The target is NusB, a bacterial transcription antitermination protein. The site spans several of its helices and loops, where aromatic side chains lie among charged ones.

Target sequence: MTARNKARAAARLAAVQALYQHDMEATPQASLLDEFHRHRLGMEIDEDQYAKAETAFFDDVVKGVIARRDEIDEILTGKLAEGWSLARLDKTMLQILRCGAWELMARADVPTGAAISEYVDVAHAFFEAREAKFVNGVLDSVAKAVR

The starting design is a 67-residue minibinder that faces this site with its second and third helices: MEIFFEILEILYEIFSENSELRYNIIFYYRVIRDVAETESDEEYAERRARRILRALLRVIIKYLRSQ

Co-folded model of the target and the binder:
């Protein structure tokens, strides 16, 4: 895994954490981003040439999910089994799906398979294989609709 | 599940003066609390909590090795 790929993987995990915090605490977006820039993103980047790109990617995901939350949630709801709602999902799972859906919608420069695989990898930190497969299935369905 | 919160409280006590580690410990604490409050299968909840704690420990170790 290249240094840039590692920096983006860290940015994706950080975005999930930020959105989790945003939902739990209603932290204003500007304060949330500032906290992560000062305290959370520096731990994962050792080389100056990628610091700006990781920060920009993180910001893009967080801002994008917040700005388009209703659109993203509507798409996700349409991909859940009948009788399911987003409120019934694990809170961490919800943020993983939101970030993944946003990236599939907004970042045409990232290949579909790579974007999905990256969020499945994030899911493995918090869930067992069944839930990671669920992330894959939902995001694959989202990709078919938005790509 | 109580053992995981005891471990997290010890980690907080050890690392709380480091702002980056403090923020990470708080995040993983909240996630494990959510698992404890929402998962009805106790054995599954404990497996998830163990996995999540392992993820936090990797963050802490990576930070310490980068110093």
């Amino acid at each position: 895994m290249t240094a840039r790929n590692k920096a983006r993987a860290a940015a994706r995990l950080a975005a999930v954490q930020a959105l989790y915090q945003h939902d739990m605490e209603a932290t204003p977006q500007a304060s949330l981003l500032d906290e992560f820039h000062r305290h959370r993103l520096g731990m994962e980047i050792d080389e100056d040439q990628y610091a700006k790109a990781e920060t920009a990617f993180f910001d893009d995901v967080v801002k994008g999910v917040i700005a388009r939350r209703d659109e993203i949630d509507e798409i996700l709801t349409g991909k859940l089994a009948e009788g399911w709602s987003l409120a019934r999902l694990d809170k961490t799972m919800l943020q993983i799906l939101r970030c993944g859906a946003w990236e599939l919608m907004a970042r045409a420069d990232v290949p579909t398979g790579a974007a999905i695989s990256e969020y499945v990898d994030v899911a493995h930190a918090f869930f067992e294989a069944r839930e990671a497969k669920f992330v894959n299935g939902v995001l694959d369905s989202v990709a078919k609709a938005v790509r | 599940m109580e053992i995981f919160f005891e471990i997290l409280e010890i980690l907080y006590e050890i690392f709380s003066e480091n702002s980056e580690l403090r923020y990470n410990i708080i995040f993983y604490y909240r996630v494990i609390r959510d698992v404890a409050e929402t998962e009805s299968d106790e054995e599954y909840a404990e497996r998830r909590a163990r996995r999540i704690l392992r993820a936090l420990l990797r963050v802490i170790i990576k930070y310490l090795r980068s110093q």

All structures and outcomes here are computed predictions, with no experiment behind them.

## Histidine at position 34

Is D34H, in the binder's second helix, worth making? Probably not; binding is predicted to fall sharply. Asp34 rests against the target's Lys91 and forms a salt bridge with it, despite lying near the target's like-charged Asp90. With histidine, the binder cannot be placed reliably. The attraction to lysine may matter more than the nearby repulsion, and the starting sequence remains our working design.

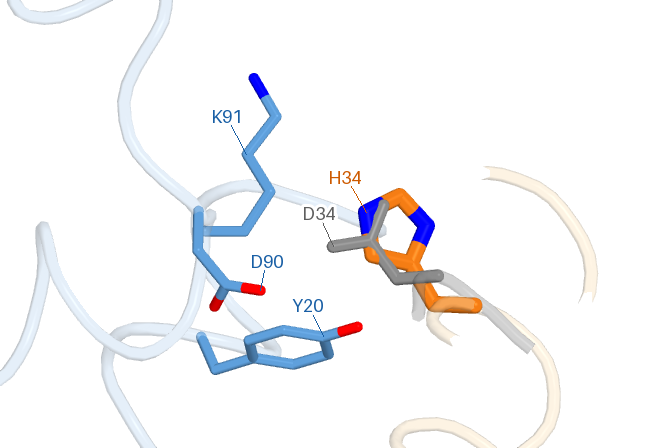
D34H, with the old side chain in gray, the new one in orange, and the target's Tyr20, Asp90 and Lys91 in blue. Only one of the repeated predictions is pictured each time, with dashes for its possible hydrogen bonds; the text counts only contacts that most of the models share.

## Glycine at position 47

Does R47G, in the third helix, gain or lose affinity? It is predicted to lose a great deal. Arg47 forms a salt bridge with the target's Glu128, which glycine hardly reaches. The binder's Arg51 picks up that pairing, apparently without making good the loss. Glycine may also loosen the helix, and Arg47 stays.

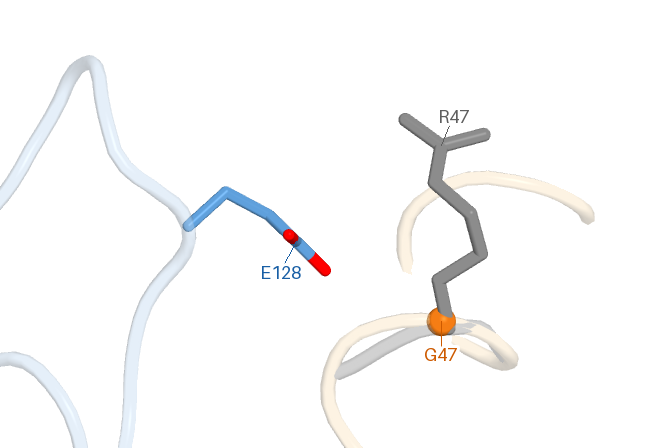
R47G beside the target's Glu128.

## Glutamate at position 48

Is the R48E candidate a stronger binder than the working design? No, it is predicted to be far weaker. From the third helix, Arg48 pairs with the target's Asp90, hydrogen-bonds to the backbone of its Phe126 and lies against its Phe127. Glutamate leaves no trustworthy bound arrangement, plausibly because one negative charge would now face another.

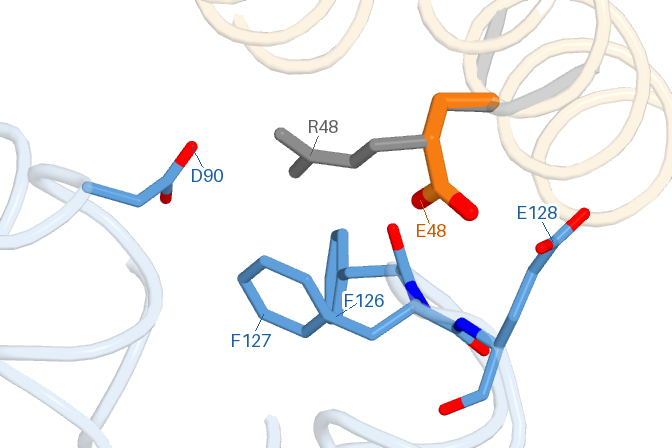
R48E laid onto the earlier design's pose, with the target's Asp90, Phe126, Phe127 and Glu128.

## Glutamine at position 19

Would S19Q be worthwhile? Not for binding; little change is expected. Ser19, in the second helix, touches the target's His39 and hydrogen-bonds to it, and glutamine does the same. The longer polar side chain finds no additional partner, so the working design keeps serine.

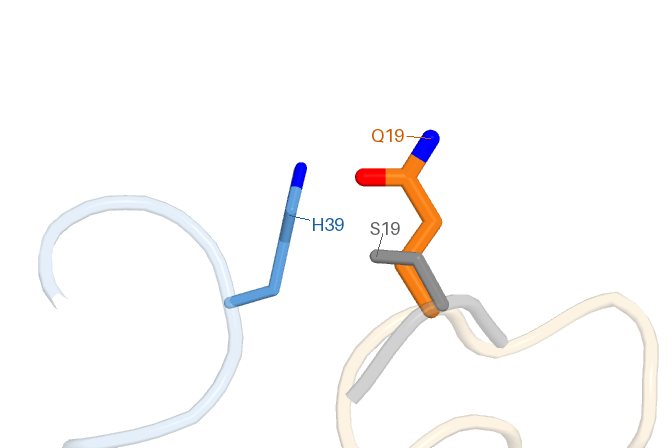
S19Q next to the target's His39.

## Glutamine at position 24

Can you tell whether N24Q gains or loses affinity? It gains, by prediction. Asn24, in the second helix, only grazes the target's Gln17, Arg40 and Met43, whereas Gln24 makes a hydrogen bond to that Gln17. Glutamine carries the same amide one carbon farther out, which probably supplies the missing reach. N24Q joins the working design.

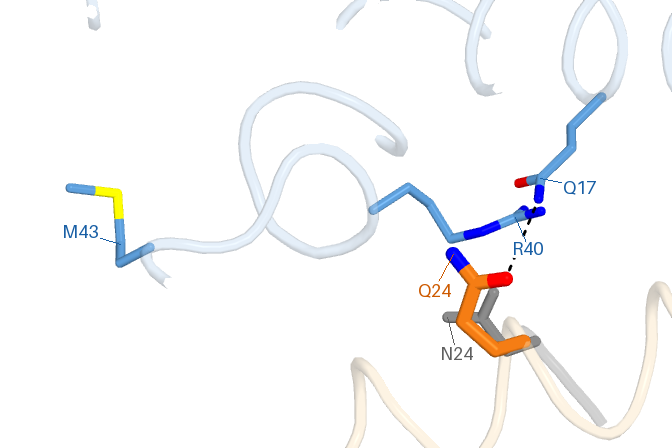
N24Q among the target's Gln17, Arg40 and Met43.

## Valine at 27, glutamate at 44

Does F27V/Y44E make a stronger binder? No, the prediction is for a much weaker one. Phe27, in the second helix, nestles against the target's Gln17, Tyr20 and Phe126. Tyr44, in the third, leans on the target's Glu128 and hydrogen-bonds to its Glu131. The candidate has no dependable placement. Valine may be too short, and glutamate may be repelled by the acidic neighbours, but we cannot divide the blame between them.

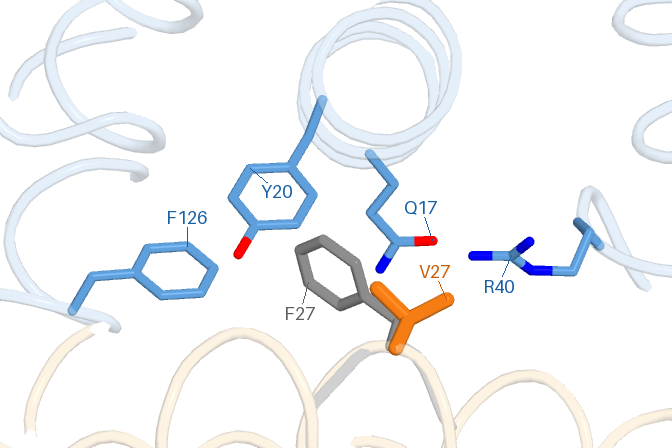
F27V laid onto the earlier design's pose, with the target's Gln17, Tyr20, Arg40 and Phe126.

## Phenylalanine at position 51

What about R51F: is it worth it? Probably not; a large drop in binding is predicted. Arg51, in the third helix, hydrogen-bonds to the target's backbone at His124 and Phe127 and touches its Ala125 and Phe127. Phenylalanine instead lies against the target's Phe126, Phe127 and Glu128. Meanwhile the binder's Tyr44 and Ala55 lose their packing against the target's Glu128 and Ala125, respectively, so the rigid ring may be disturbing the fit around it.

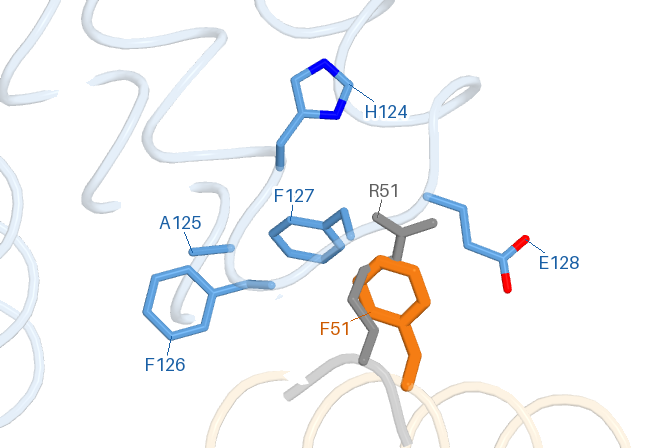
R51F along the target's stretch from His124 to Glu128.

## Arginine at 27, histidine at 62

Which way does affinity move with F27R/K62H? Steeply down, as modelled. Arg27 hydrogen-bonds to the target's Gln17 and touches its Phe36, but gives up the ring's contacts with the target's Tyr20 and Phe126. In the third helix, His62 meets the target's Glu44, where Lys62 has no consistent partner in the working design.

The binder's Tyr23 and Tyr28 gain hydrogen bonds, while its Ser19 and Gln24 lose theirs and Tyr23 slips off the target's Arg40. Lost aromatic packing is a plausible cause of the decline, though neither mutation is tried alone.

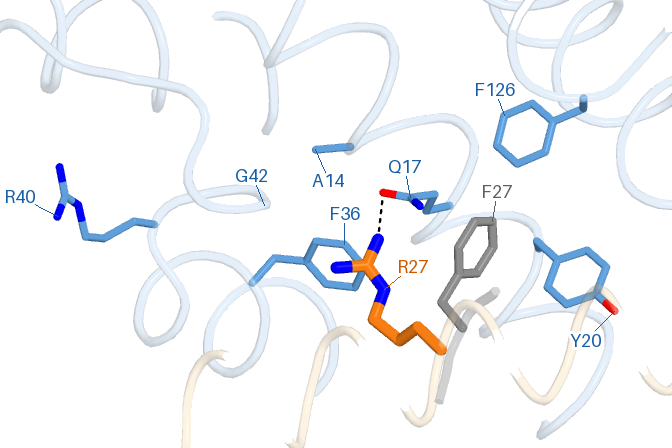
F27R with target residues including Gln17, Tyr20, Phe36 and Phe126.

## Lysine at position 30

Is R30K stronger than the working design? No, it is predicted to be about equivalent. Either side chain forms a salt bridge from the second helix to the target's Glu25, suggesting that the positive charge is what counts. Lys30 also shows a backbone hydrogen bond to the target's Tyr20, without evident benefit. Arginine stays.

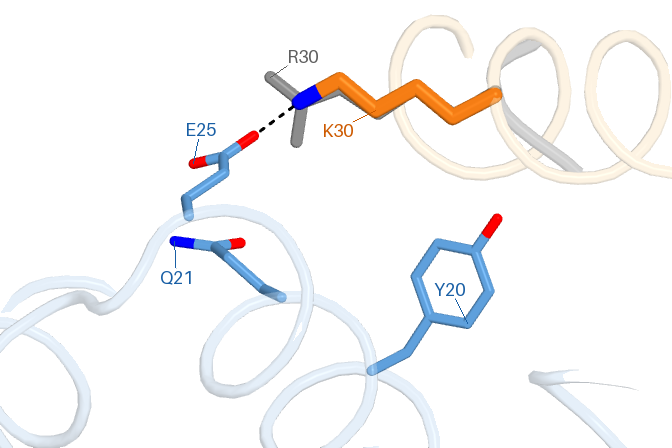
R30K near the target's Tyr20, Gln21 and Glu25.

## Isoleucine at position 48

Is there a case for R48I? Probably not; predicted binding falls a long way. Isoleucine's side chain can supply neither arginine's salt bridge to the target's Asp90 nor its hydrogen bond to the target's Phe126 backbone, and no convincing complex emerges. Since a neutral residue suffers here as an acidic one does, repulsion alone seems an insufficient explanation.

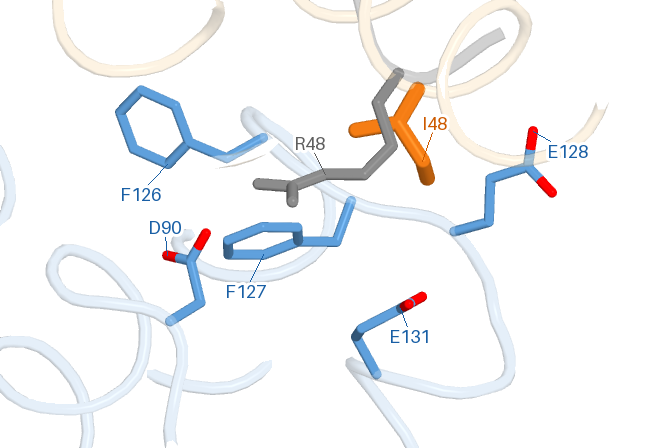
R48I with the target's Asp90, Phe126, Phe127, Glu128 and Glu131.

## Methionine at 27, glutamate at 30

Would you expect F27M/R30E to gain or lose affinity? The computed result is a heavy loss. A flexible chain replaces the ring that sits against the target's Gln17, Tyr20 and Phe126, and an acid replaces the positive partner of the target's Glu25. Either could hurt, but the mutations come together and the binder's position is too uncertain to show new contacts.

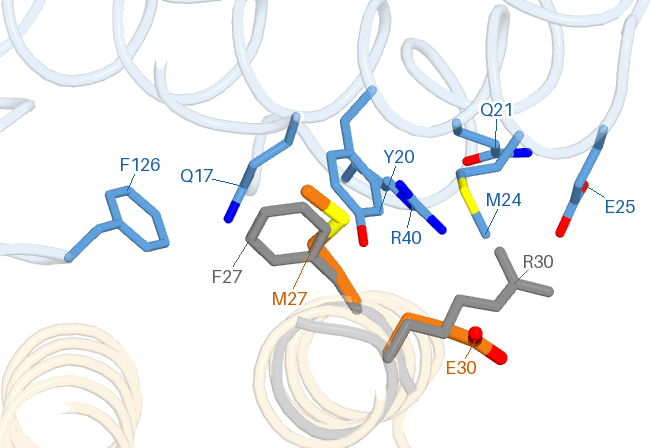
F27M/R30E with target residues including Gln17, Tyr20, Glu25 and Phe126.

## Isoleucine at position 51

Does R51I bind more strongly than the working design? Yes, it is predicted to. Isoleucine trades arginine's hydrogen bonds to the target's backbone for packing against its Phe126 and Glu128, and the binder's Tyr44 gains packing against the target's Glu131.

Phenylalanine gives up those same hydrogen bonds, so their loss alone cannot explain R51F. A compact hydrophobic side chain probably fits where a large ring does not. The working design now carries N24Q/R51I.

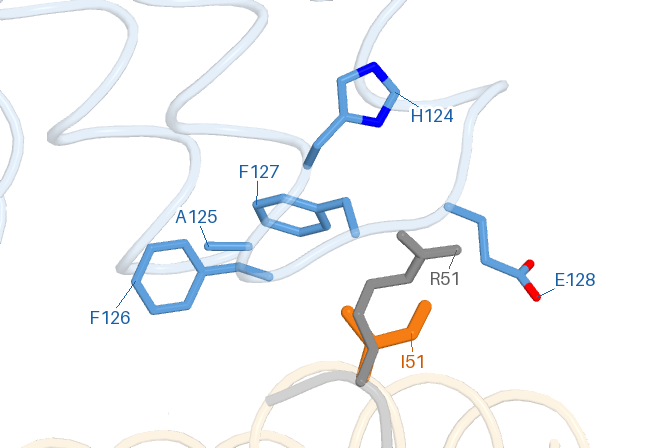
R51I beside the target's His124, Ala125, Phe126, Phe127 and Glu128.

## Phenylalanine at 20, lysine at 30

Is E20F/R30K worth having? Probably, yes; a gain in binding is predicted. In the second helix, the binder's Glu20 touches the target's His39 and Met43, while Phe20 spreads over the target's Arg40, Met43 and Glu44. Lys30 keeps the salt bridge to the target's Glu25 but lacks the backbone hydrogen bond to its Tyr20 that Arg30 shows at this stage. The binder's Ile51 also comes to touch the target's Phe127.

R30K alone makes little difference in an earlier design, so the new ring is the likelier source of the gain, although E20F is not tried by itself. Both mutations are carried forward.

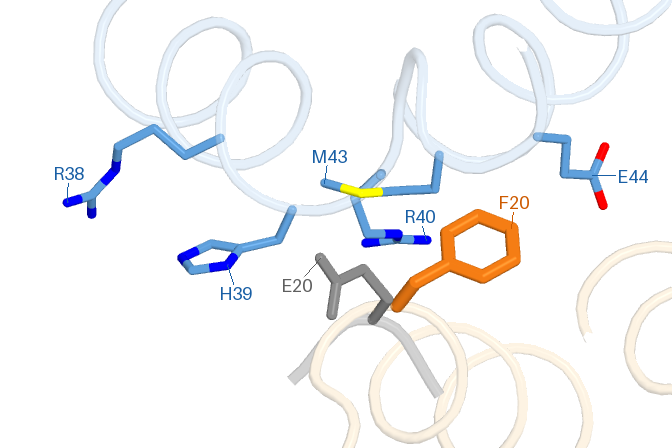
E20F among the target's Arg38, His39, Arg40, Met43 and Glu44.

## Arginines at 30 and 62

Does K30R/K62R gain affinity or lose it? Neither, to judge by the prediction. Position 30 pairs with the target's Glu25 as before. Lys62 by now touches the target's Glu44, and Arg62 adds a salt bridge to that contact. The contacts do not explain why this brings no benefit. Both lysines remain.

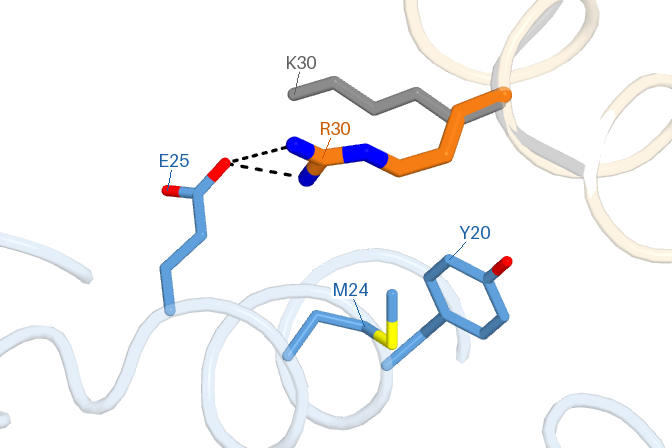
K30R near the target's Tyr20, Met24 and Glu25.

## Asparagine at position 19

Is S19N the stronger binder? No, it is modelled as roughly equal to the working design. Asparagine still touches the target's His39 but loses serine's hydrogen bond to it, which suggests that this bond contributes little. Ser19 is retained.

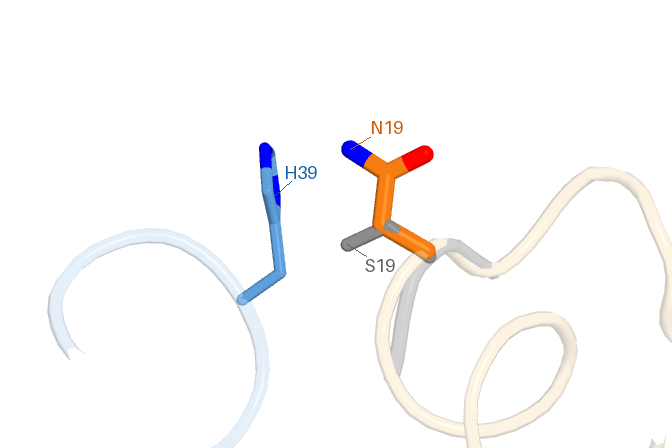
S19N alongside the target's His39.

## Isoleucine at 48 in a new setting

With Phe20, Lys30 and Ile51 now in the binder, is R48I worth making? Probably not; binding is again predicted to fall greatly. Without the arginine that engages the target's Asp90, Phe126 and Phe127, the candidate finds no reliable seat. The packing gained elsewhere apparently cannot compensate, and Arg48 stays.

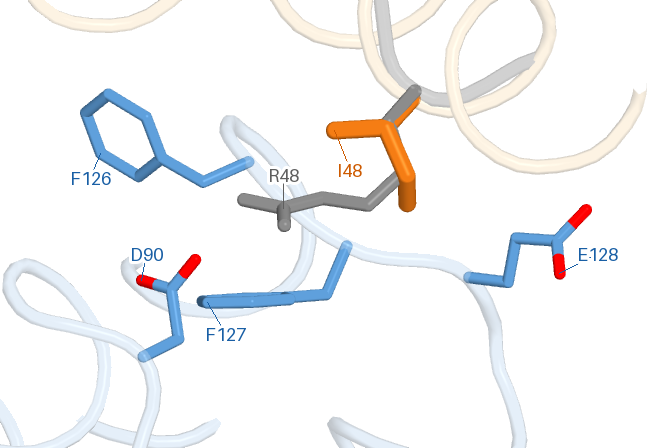
R48I laid onto the earlier design's pose, beside the target's Asp90, Phe126, Phe127 and Glu128.

## What NusB wants from a binder

The best design overall carries E20F/N24Q/R30K/R51I. Its interface is modelled with confidence, and it is predicted to bind far better than the start.

Final sequence: MEIFFEILEILYEIFSENSFLRYQIIFYYKVIRDVAETESDEEYAERRARIILRALLRVIIKYLRSQ

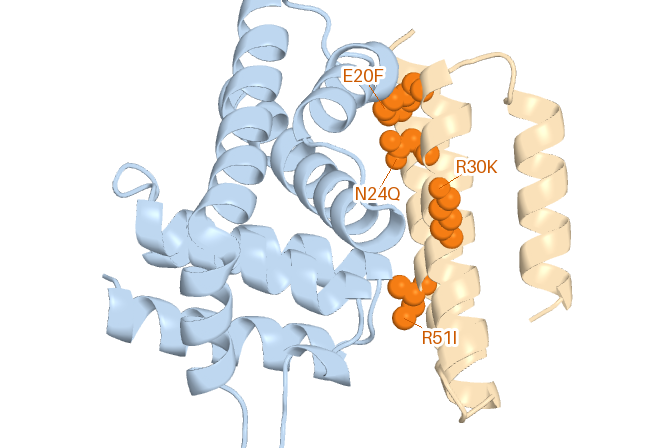
The whole final complex, with the target in pale blue, the binder in pale orange, and the side chains that differ from the start as orange spheres.

The predictions favor a binder that complements the site's charges. The clearest case is its Arg48, which engages both Asp90 and the Phe126 backbone on the target. They also favor Arg47 opposite the target's Glu128, Asp34 opposite its Lys91, and either lysine or arginine at position 30 opposite its Glu25.

Shape and reach appear to matter too. The favored choices are isoleucine at 51 against the target's Phe126 to Glu128, and glutamine at 24, long enough to reach the target's Gln17. Phenylalanines at binder positions 20 and 27 and tyrosine at 44 also look favorable, though that evidence comes from paired mutations. Position 19 accepts serine, glutamine or asparagine, and position 62 appears to accept lysine or arginine.

The predictions argue against glutamate or isoleucine at 48, glycine at 47, histidine at 34 and phenylalanine at 51, and they suggest caution about removing the ring at 27 or putting acids at 30 and 44.